Designing a minibinder against quinol monooxygenase

The target is quinol monooxygenase from Actinomycetes.

Target sequence: MATIVSATWIAIEGHEGTVAESLQSLVEATHAEPGNLVYEVYVDDAEPRVFRIFEKYVDDDAFQAHIDSPHFSEYGTLGAIPHLEGRERRTFRAL

Starting binder sequence: SSEKRALIRMLKNLFEILQELIERLKRLIKEGASEEAIESVMKQIEEVIRAIGEIIEELLELL

Folding the sequences together gives this model.
């Protein structure tokens, strides 16, 4: 069953560039994951601190592998998340 | 100040990350994960603790 994830990351004011750089690296590395089907990041034209992340994985194990990956640790956990004012994540089931 | 508030937010984020890493370490040990996987998480914990210390130093400079 495909695992669908929608996340919003809101950067601390003035930290938008740091978050964007980390997310660009995260996107590149995530596309190499065998279980990742989609990983796209969008920035709000009107609010450059707001990043929206759309993700799709072959199953829950593939999503867990993404969270446990060295690149998520480096670019997500250590690179971007400390610089966030807020974040939200929701998961969905494929019909 | 906005600078002080940003540093406090970063500190809060780093403590949340630290908690998550500790839970992951406990899970890896319970599941019998490889020494390499356990060592990697321990290294990340050390990096987070160092970052916390750096943020504290920056906050002290603003007092």
């Amino acid at each position: 069953m495909a695992t669908i994830v929608s996340a919003t990351w809101i950067a601390i004011e003035g930290h938008e560039g740091t978050v964007a750089e980390s997310l660009q690296s995260l996107v590149e590395a995530t596309h190499a994951e065998p279980g990742n089907l989609v990983y796209e990041v969008y920035v709000d034209d009107a609010e450059p601190r707001v990043f929206r992340i759309f993700e799709k994985y072959v199953d829950d194990d593939a999503f867990q592998a993404h969270i446990d990956s060295p690149h998520f640790s480096e670019y997500g956990t250590l690179g971007a998340i400390p610089h966030l004012e807020g974040r939200e994540r929701r998961t969905f089931r494929a019909l | 100040s906005s600078e002080k508030r940003a540093l406090i937010r970063m500190l809060k984020n780093l403590f949340e990350i630290l908690q998550e890493l500790i839970e992951r370490l406990k899970r890896l040990i319970k599941e019998g994960a490889s020494e390499e996987a356990i060592e990697s998480v321990m290294k990340q914990i050390e990096e987070v603790i160092r970052a916390i210390g750096e943020i504290i130093e920056e906050l002290l400079e603003l007092l």

All structures and binding effects described here are computed predictions, not measurements.

1. Problem: What happens with isoleucine in place of Met10, on the binder's first helix? Solution: The variant scores below the starting sequence, which remains the working design. Methionine rests against the target's His15 and His83, whereas isoleucine keeps His15 and trades His83 for Pro82. The shorter, branched side chain may lack the reach to span both histidines.

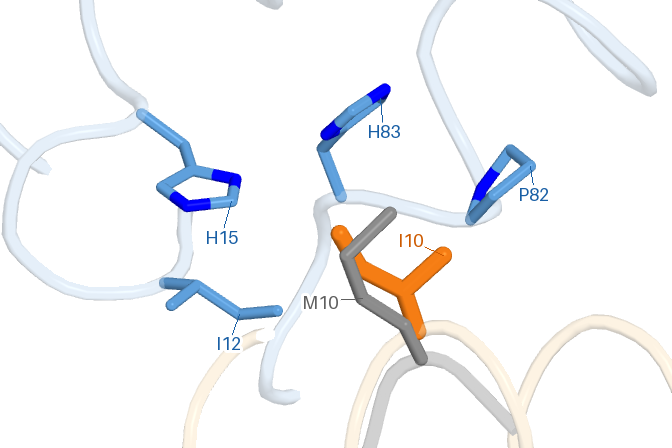
Isoleucine (orange) in place of binder Met10 (gray), with target Ile12, His15, Pro82 and His83 in blue. Each close-up shows one of several predicted models, with close polar atoms joined by dashes; the text counts only contacts that most of the models share.

2. Problem: How does the binder fare with phenylalanine in place of Met10, tyrosine in place of Glu20, lysine in place of Arg24 and glutamate in place of Gln44? Solution: It underperforms badly in silico and is dropped. No reliable bound arrangement emerges. Glu20 and Arg24 form salt bridges to the target's Arg87 and Asp68, respectively, so disturbed charge pairing is plausible, though no single swap can be blamed.

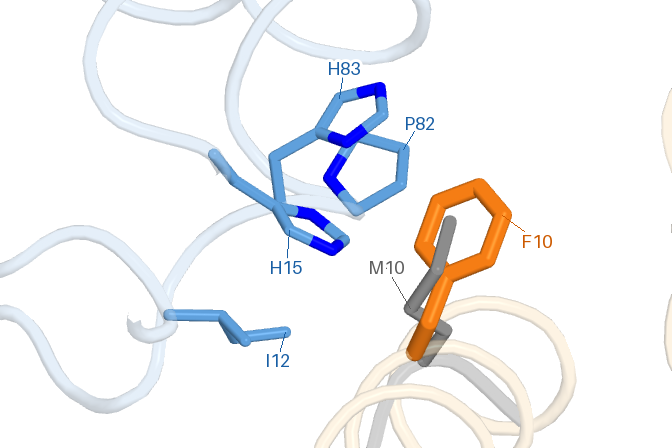
Phenylalanine in place of binder Met10, with target Ile12, His15, Pro82 and His83.

3. Problem: What about isoleucine in place of both Arg9 and Met10, serine in place of Ile17 and, on the binder's second helix, aspartate in place of Glu47? Solution: This variant comes out far ahead in the prediction and becomes the working design. Ile9 offers target Ile12 a fully hydrophobic partner, and Ile10 lies against target Pro82. Ser17 only grazes the target's Thr77 and Ile81, where isoleucine packed closely, and position 47 stays peripheral. Binder Gln44 loses its hydrogen bond to target Ser73. These contacts do not readily explain the gain, which belongs to the swaps as a group.

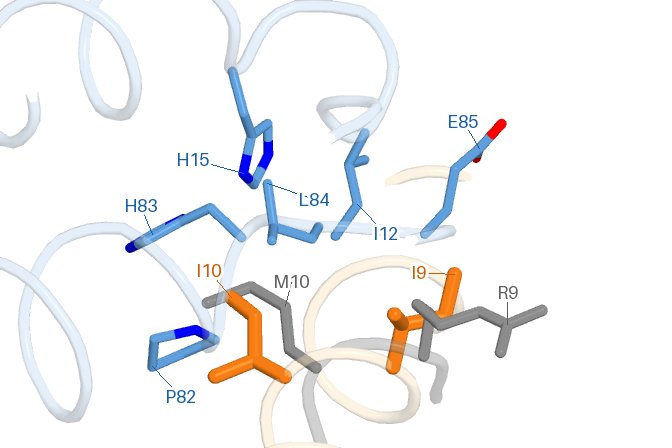
Isoleucines in place of binder Arg9 and Met10, with target Ile12, His15, Pro82 and His83.

4. Problem: What does phenylalanine do in place of Ala6, early in the binder's first helix? Solution: The swap is predicted to be strongly deleterious and is discarded. Alanine just brushes the target's Ile12 and His15, while the variant cannot be placed with confidence. There may be too little room for a ring.

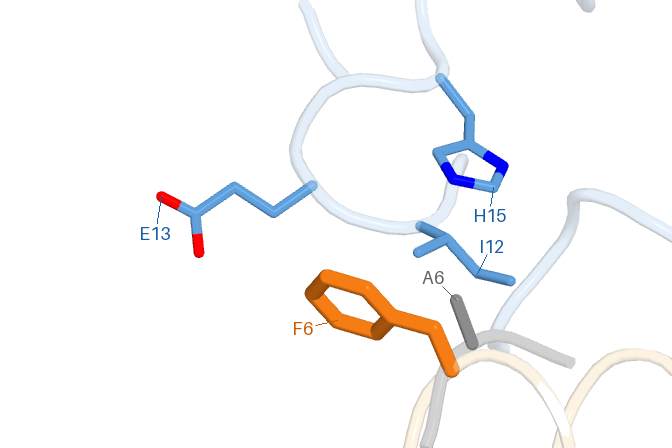
Phenylalanine in place of binder Ala6, with target Ile12, Glu13 and His15.

5. Problem: What if the binder has valine in place of Ile10 and tryptophan in place of Asp47? Solution: It scores far below the working design, which stands. Tryptophan settles against target Leu78, which aspartate hardly reached, but the smaller valine loosens the contact with target Pro82. The binder shifts: its Arg24 loses the salt bridge to target Asp68, while its Arg27 gains one. The new contacts apparently fail to replace the old fit.

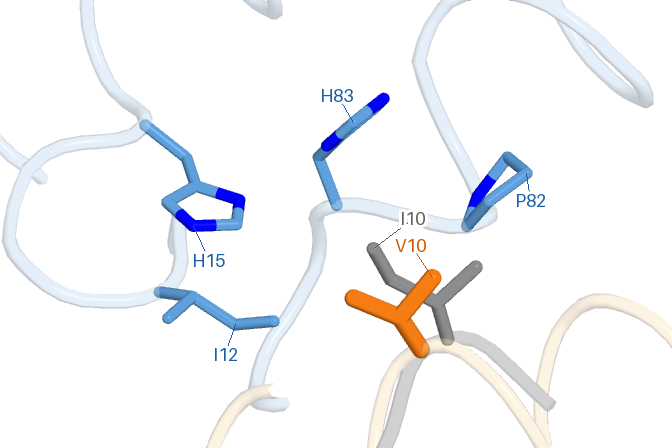
Valine in place of binder Ile10, with target Ile12, His15, Pro82 and His83.

6. Problem: How do glutamine in place of Ser17 and histidine in place of Gln44 affect the binder? Solution: The variant is expected to be a weaker binder and is set aside. Gln17 hydrogen-bonds to target Thr77 and packs against it and Ile81, while His44 preserves the contact with target Ser73. Binder Arg24 moves its packing from target Asp68 to Gln64. The contacts give no clear cause.

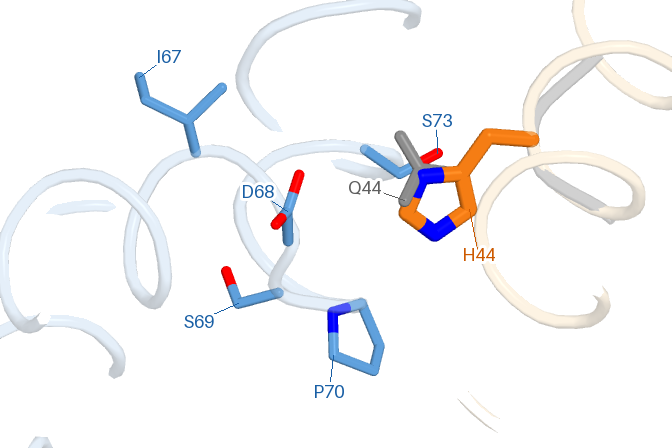
Histidine in place of binder Gln44, with target Asp68, Ser69, Pro70 and Ser73.

7. Problem: What follows from serine in place of Ile10 and arginine in place of Asn13, on the binder's first helix? Solution: The pair falls far behind in the prediction and is not kept. Asn13 hydrogen-bonds to the target backbone at Ile81, Pro82 and Leu84, and Ile10 covers that proline. With both replaced, no convincing complex appears. Long, charged arginine probably cannot mimic the compact amide, though serine may share the blame.

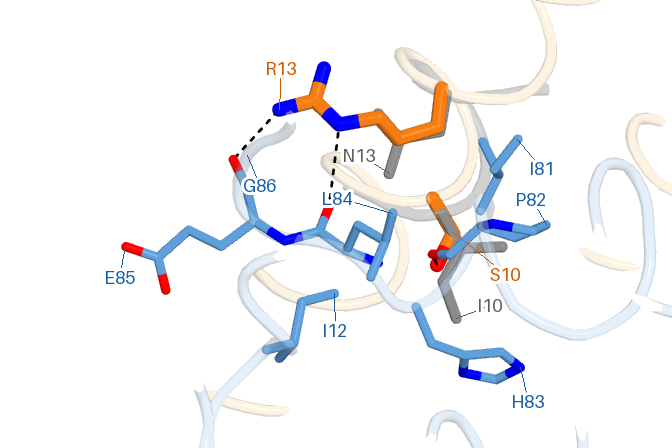
Serine and arginine in place of binder Ile10 and Asn13, with target Ile81, Pro82, His83 and Leu84.

8. Problem: How does a binder with proline in place of Ile10 and arginine in place of Gln44 compare? Solution: It underperforms the working design by a wide margin in silico and is rejected. Pro10 touches the target's Ile12 and Pro82, and Arg44 adds a salt bridge to target Asp68 and a hydrogen bond to the neighbouring Ile67 backbone. Proline lacks the backbone hydrogen that a helix relies on, a cost that may outweigh these gains.

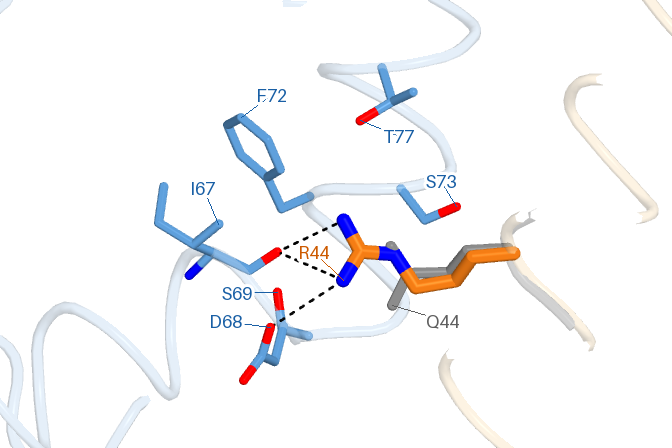
Arginine in place of binder Gln44, with target Ile67, Asp68 and Ser73.

9. Problem: What is the effect of leucine in place of the binder's Asn13? Solution: The variant is expected to be a much weaker binder, so asparagine stays. No dependable binding position is found. Leucine is similar in size, but its side chain cannot form hydrogen bonds, which suggests that asparagine's bonds to the target backbone anchor the interface.

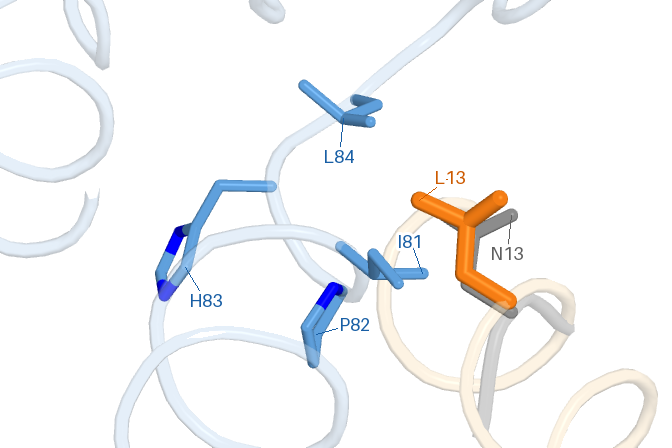
Leucine in place of binder Asn13, laid onto the earlier design's pose, with target Ile81, Pro82, His83 and Leu84.

10. Problem: What if the binder carries asparagine in place of Ile10 and isoleucine in place of Arg24? Solution: It scores far below the working design and is abandoned. Its placement on the target becomes uncertain. One swap offers a polar group to the target's nonpolar Pro82, and the other removes the charge paired with target Asp68. Either could be responsible.

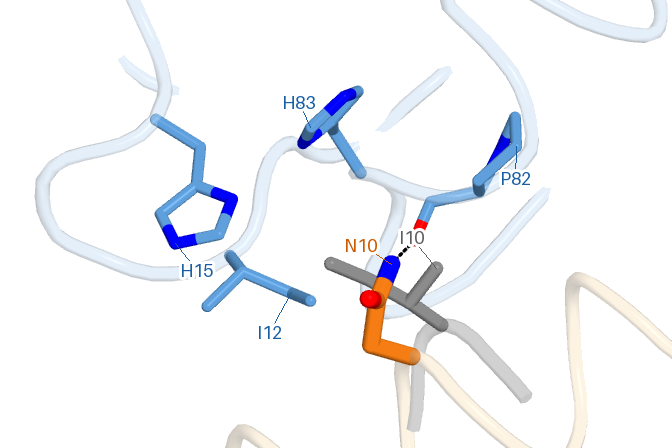
Asparagine in place of binder Ile10, with target Ile12, His15, Pro82 and His83.

11. Problem: How does methionine fare in place of Ser17, midway along the binder's first helix? Solution: It is predicted to be highly deleterious, and serine remains. Methionine presses against the target's Thr77, Ile81 and Pro82, where serine makes little contact. Since isoleucine and glutamine here also belong to designs that score below their serine counterparts, this spot seems to prefer a small side chain.

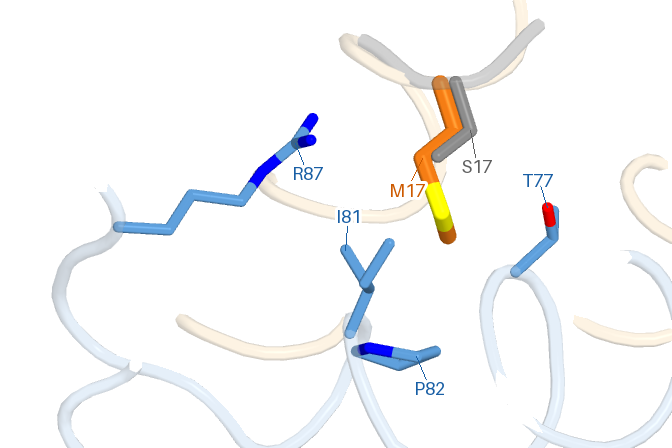
Methionine in place of binder Ser17, with target Thr77, Ile81, Pro82 and Arg87.

12. Problem: What comes of asparagine in place of Ser40, on the binder's second helix? Solution: The variant greatly outperforms the working design in silico and replaces it. Serine scarcely reaches target Asp68, whereas the longer asparagine hydrogen-bonds to its backbone, probably securing the second helix. Binder Arg24 now leans on target Gln64 while keeping its salt bridge to Asp68.

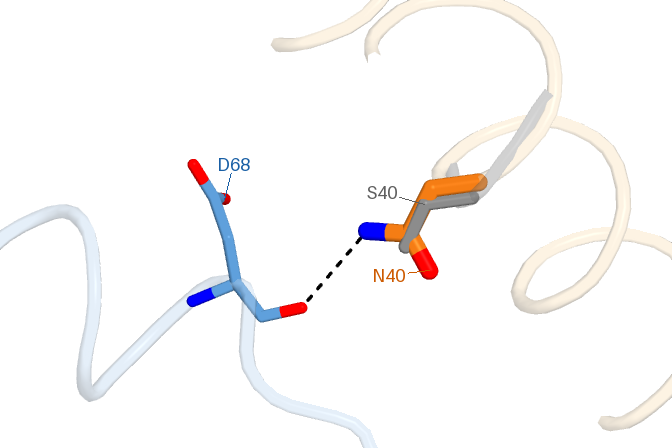
Asparagine in place of binder Ser40, with target Asp68.

13. Problem: What about lysine in place of Leu21 and isoleucine in place of Val41, one on each binder helix? Solution: Together they are predicted to be beneficial, and both join the working design. Neither old residue touches the target consistently, but Lys21 lies against target Thr77 and Ile41 against target Asp68. Extra reach may help at either position.

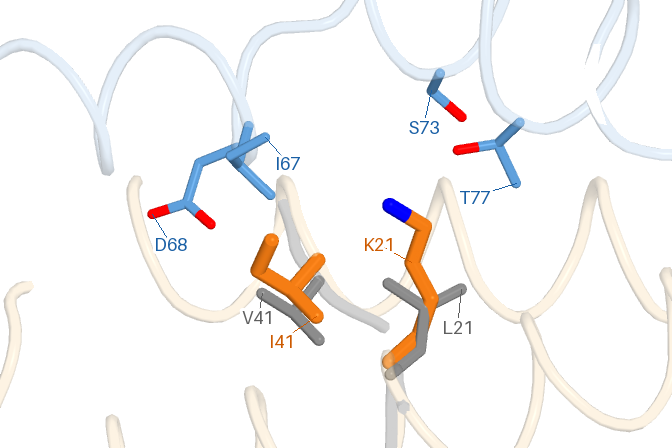
Lysine and isoleucine in place of binder Leu21 and Val41, with target Ile67, Asp68, Ser73 and Thr77.

14. Problem: What does aspartate do in place of the binder's Ile41? Solution: The variant comes out far behind in the prediction, so isoleucine is retained. Position 41 loses its contact with target Asp68, and binder Arg24 shifts its packing from target Gln64 back to Asp68. Repulsion between the two aspartates is a likely cause.

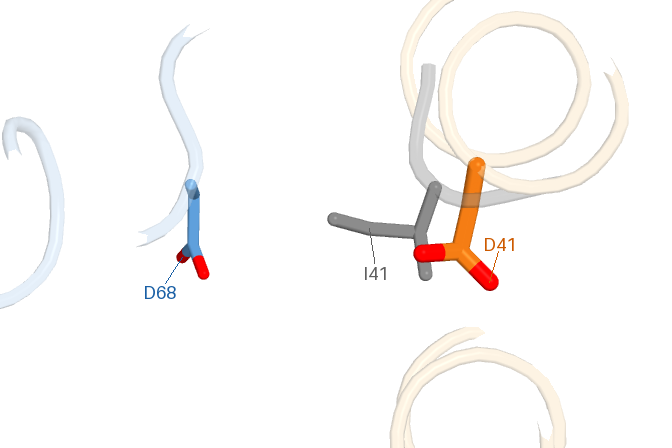
Aspartate in place of binder Ile41, with target Asp68.

15. Problem: How does the binder respond to glutamate in place of Lys21? Solution: It scores far below the working design, which keeps lysine. Glutamate only skims target Thr77. Binder Asn40 and Ile41 also lose their hold on target Asp68, as binder Arg24 does on target Gln64. Reversing the charge may unsettle the whole cluster around that acidic residue.

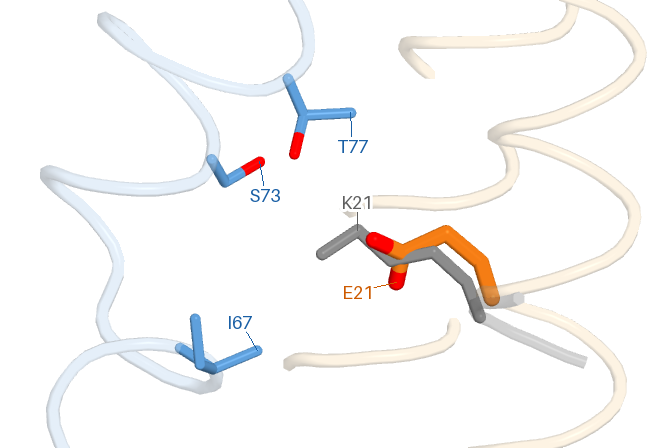
Glutamate in place of binder Lys21, with target Ile67, Ser73 and Thr77.

16. Problem: What happens to the binder with tyrosine in place of Ile10 and glutamate in place of Asn13? Solution: It is expected to be a far weaker binder, and neither swap is kept. No trustworthy complex is modelled. Glutamate's charged side chain cannot donate hydrogen bonds to the target backbone as asparagine can, and tyrosine may crowd target Pro82.

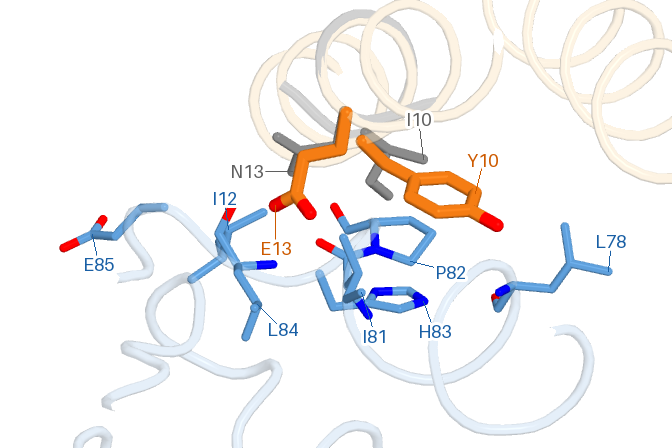
Tyrosine and glutamate in place of binder Ile10 and Asn13, laid onto the earlier design's pose, with target Ile81, Pro82, His83 and Leu84.

The best design overall is variant 13, which scores far above the start and has a confidently predicted interface.

Final binder sequence: SSEKRALIIILKNLFESLQEKIERLKRLIKEGASEEAIENIMKQIEDVIRAIGEIIEELLELL

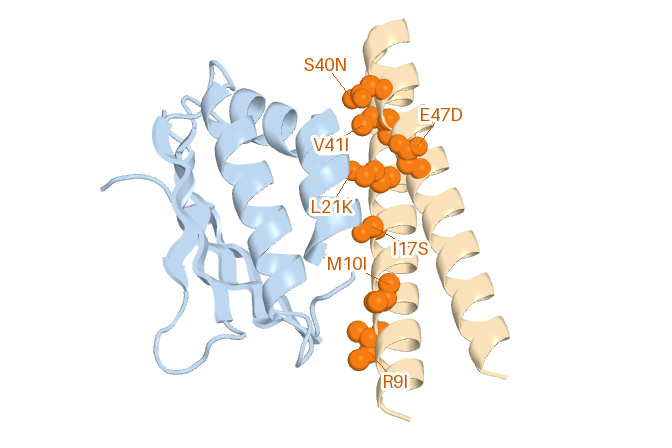
The final complex, with the target pale blue, the binder pale orange and side chains that differ from the start as orange spheres.

The predictions favor a binder that holds two regions of this target. At the target's Ile81 to Leu84 stretch, they favor binder Asn13 for backbone hydrogen bonds, with hydrophobic side chains at binder positions 10 and 14 covering target Pro82. Binder Ile9 meets target Ile12, and binder Glu20 pairs with target Arg87, though neither is tested alone. Around target Asp68, they favor binder Arg24 for a salt bridge, the amides of Asn40 and Gln44 for backbone hydrogen bonds and Ile41 for packing, with Lys21 against target Thr77.

On the binder, the predictions disfavor replacing Asn13, adding bulk at positions 6 or 17, placing negative charge at 21 or 41 and, less certainly, putting proline in the first helix.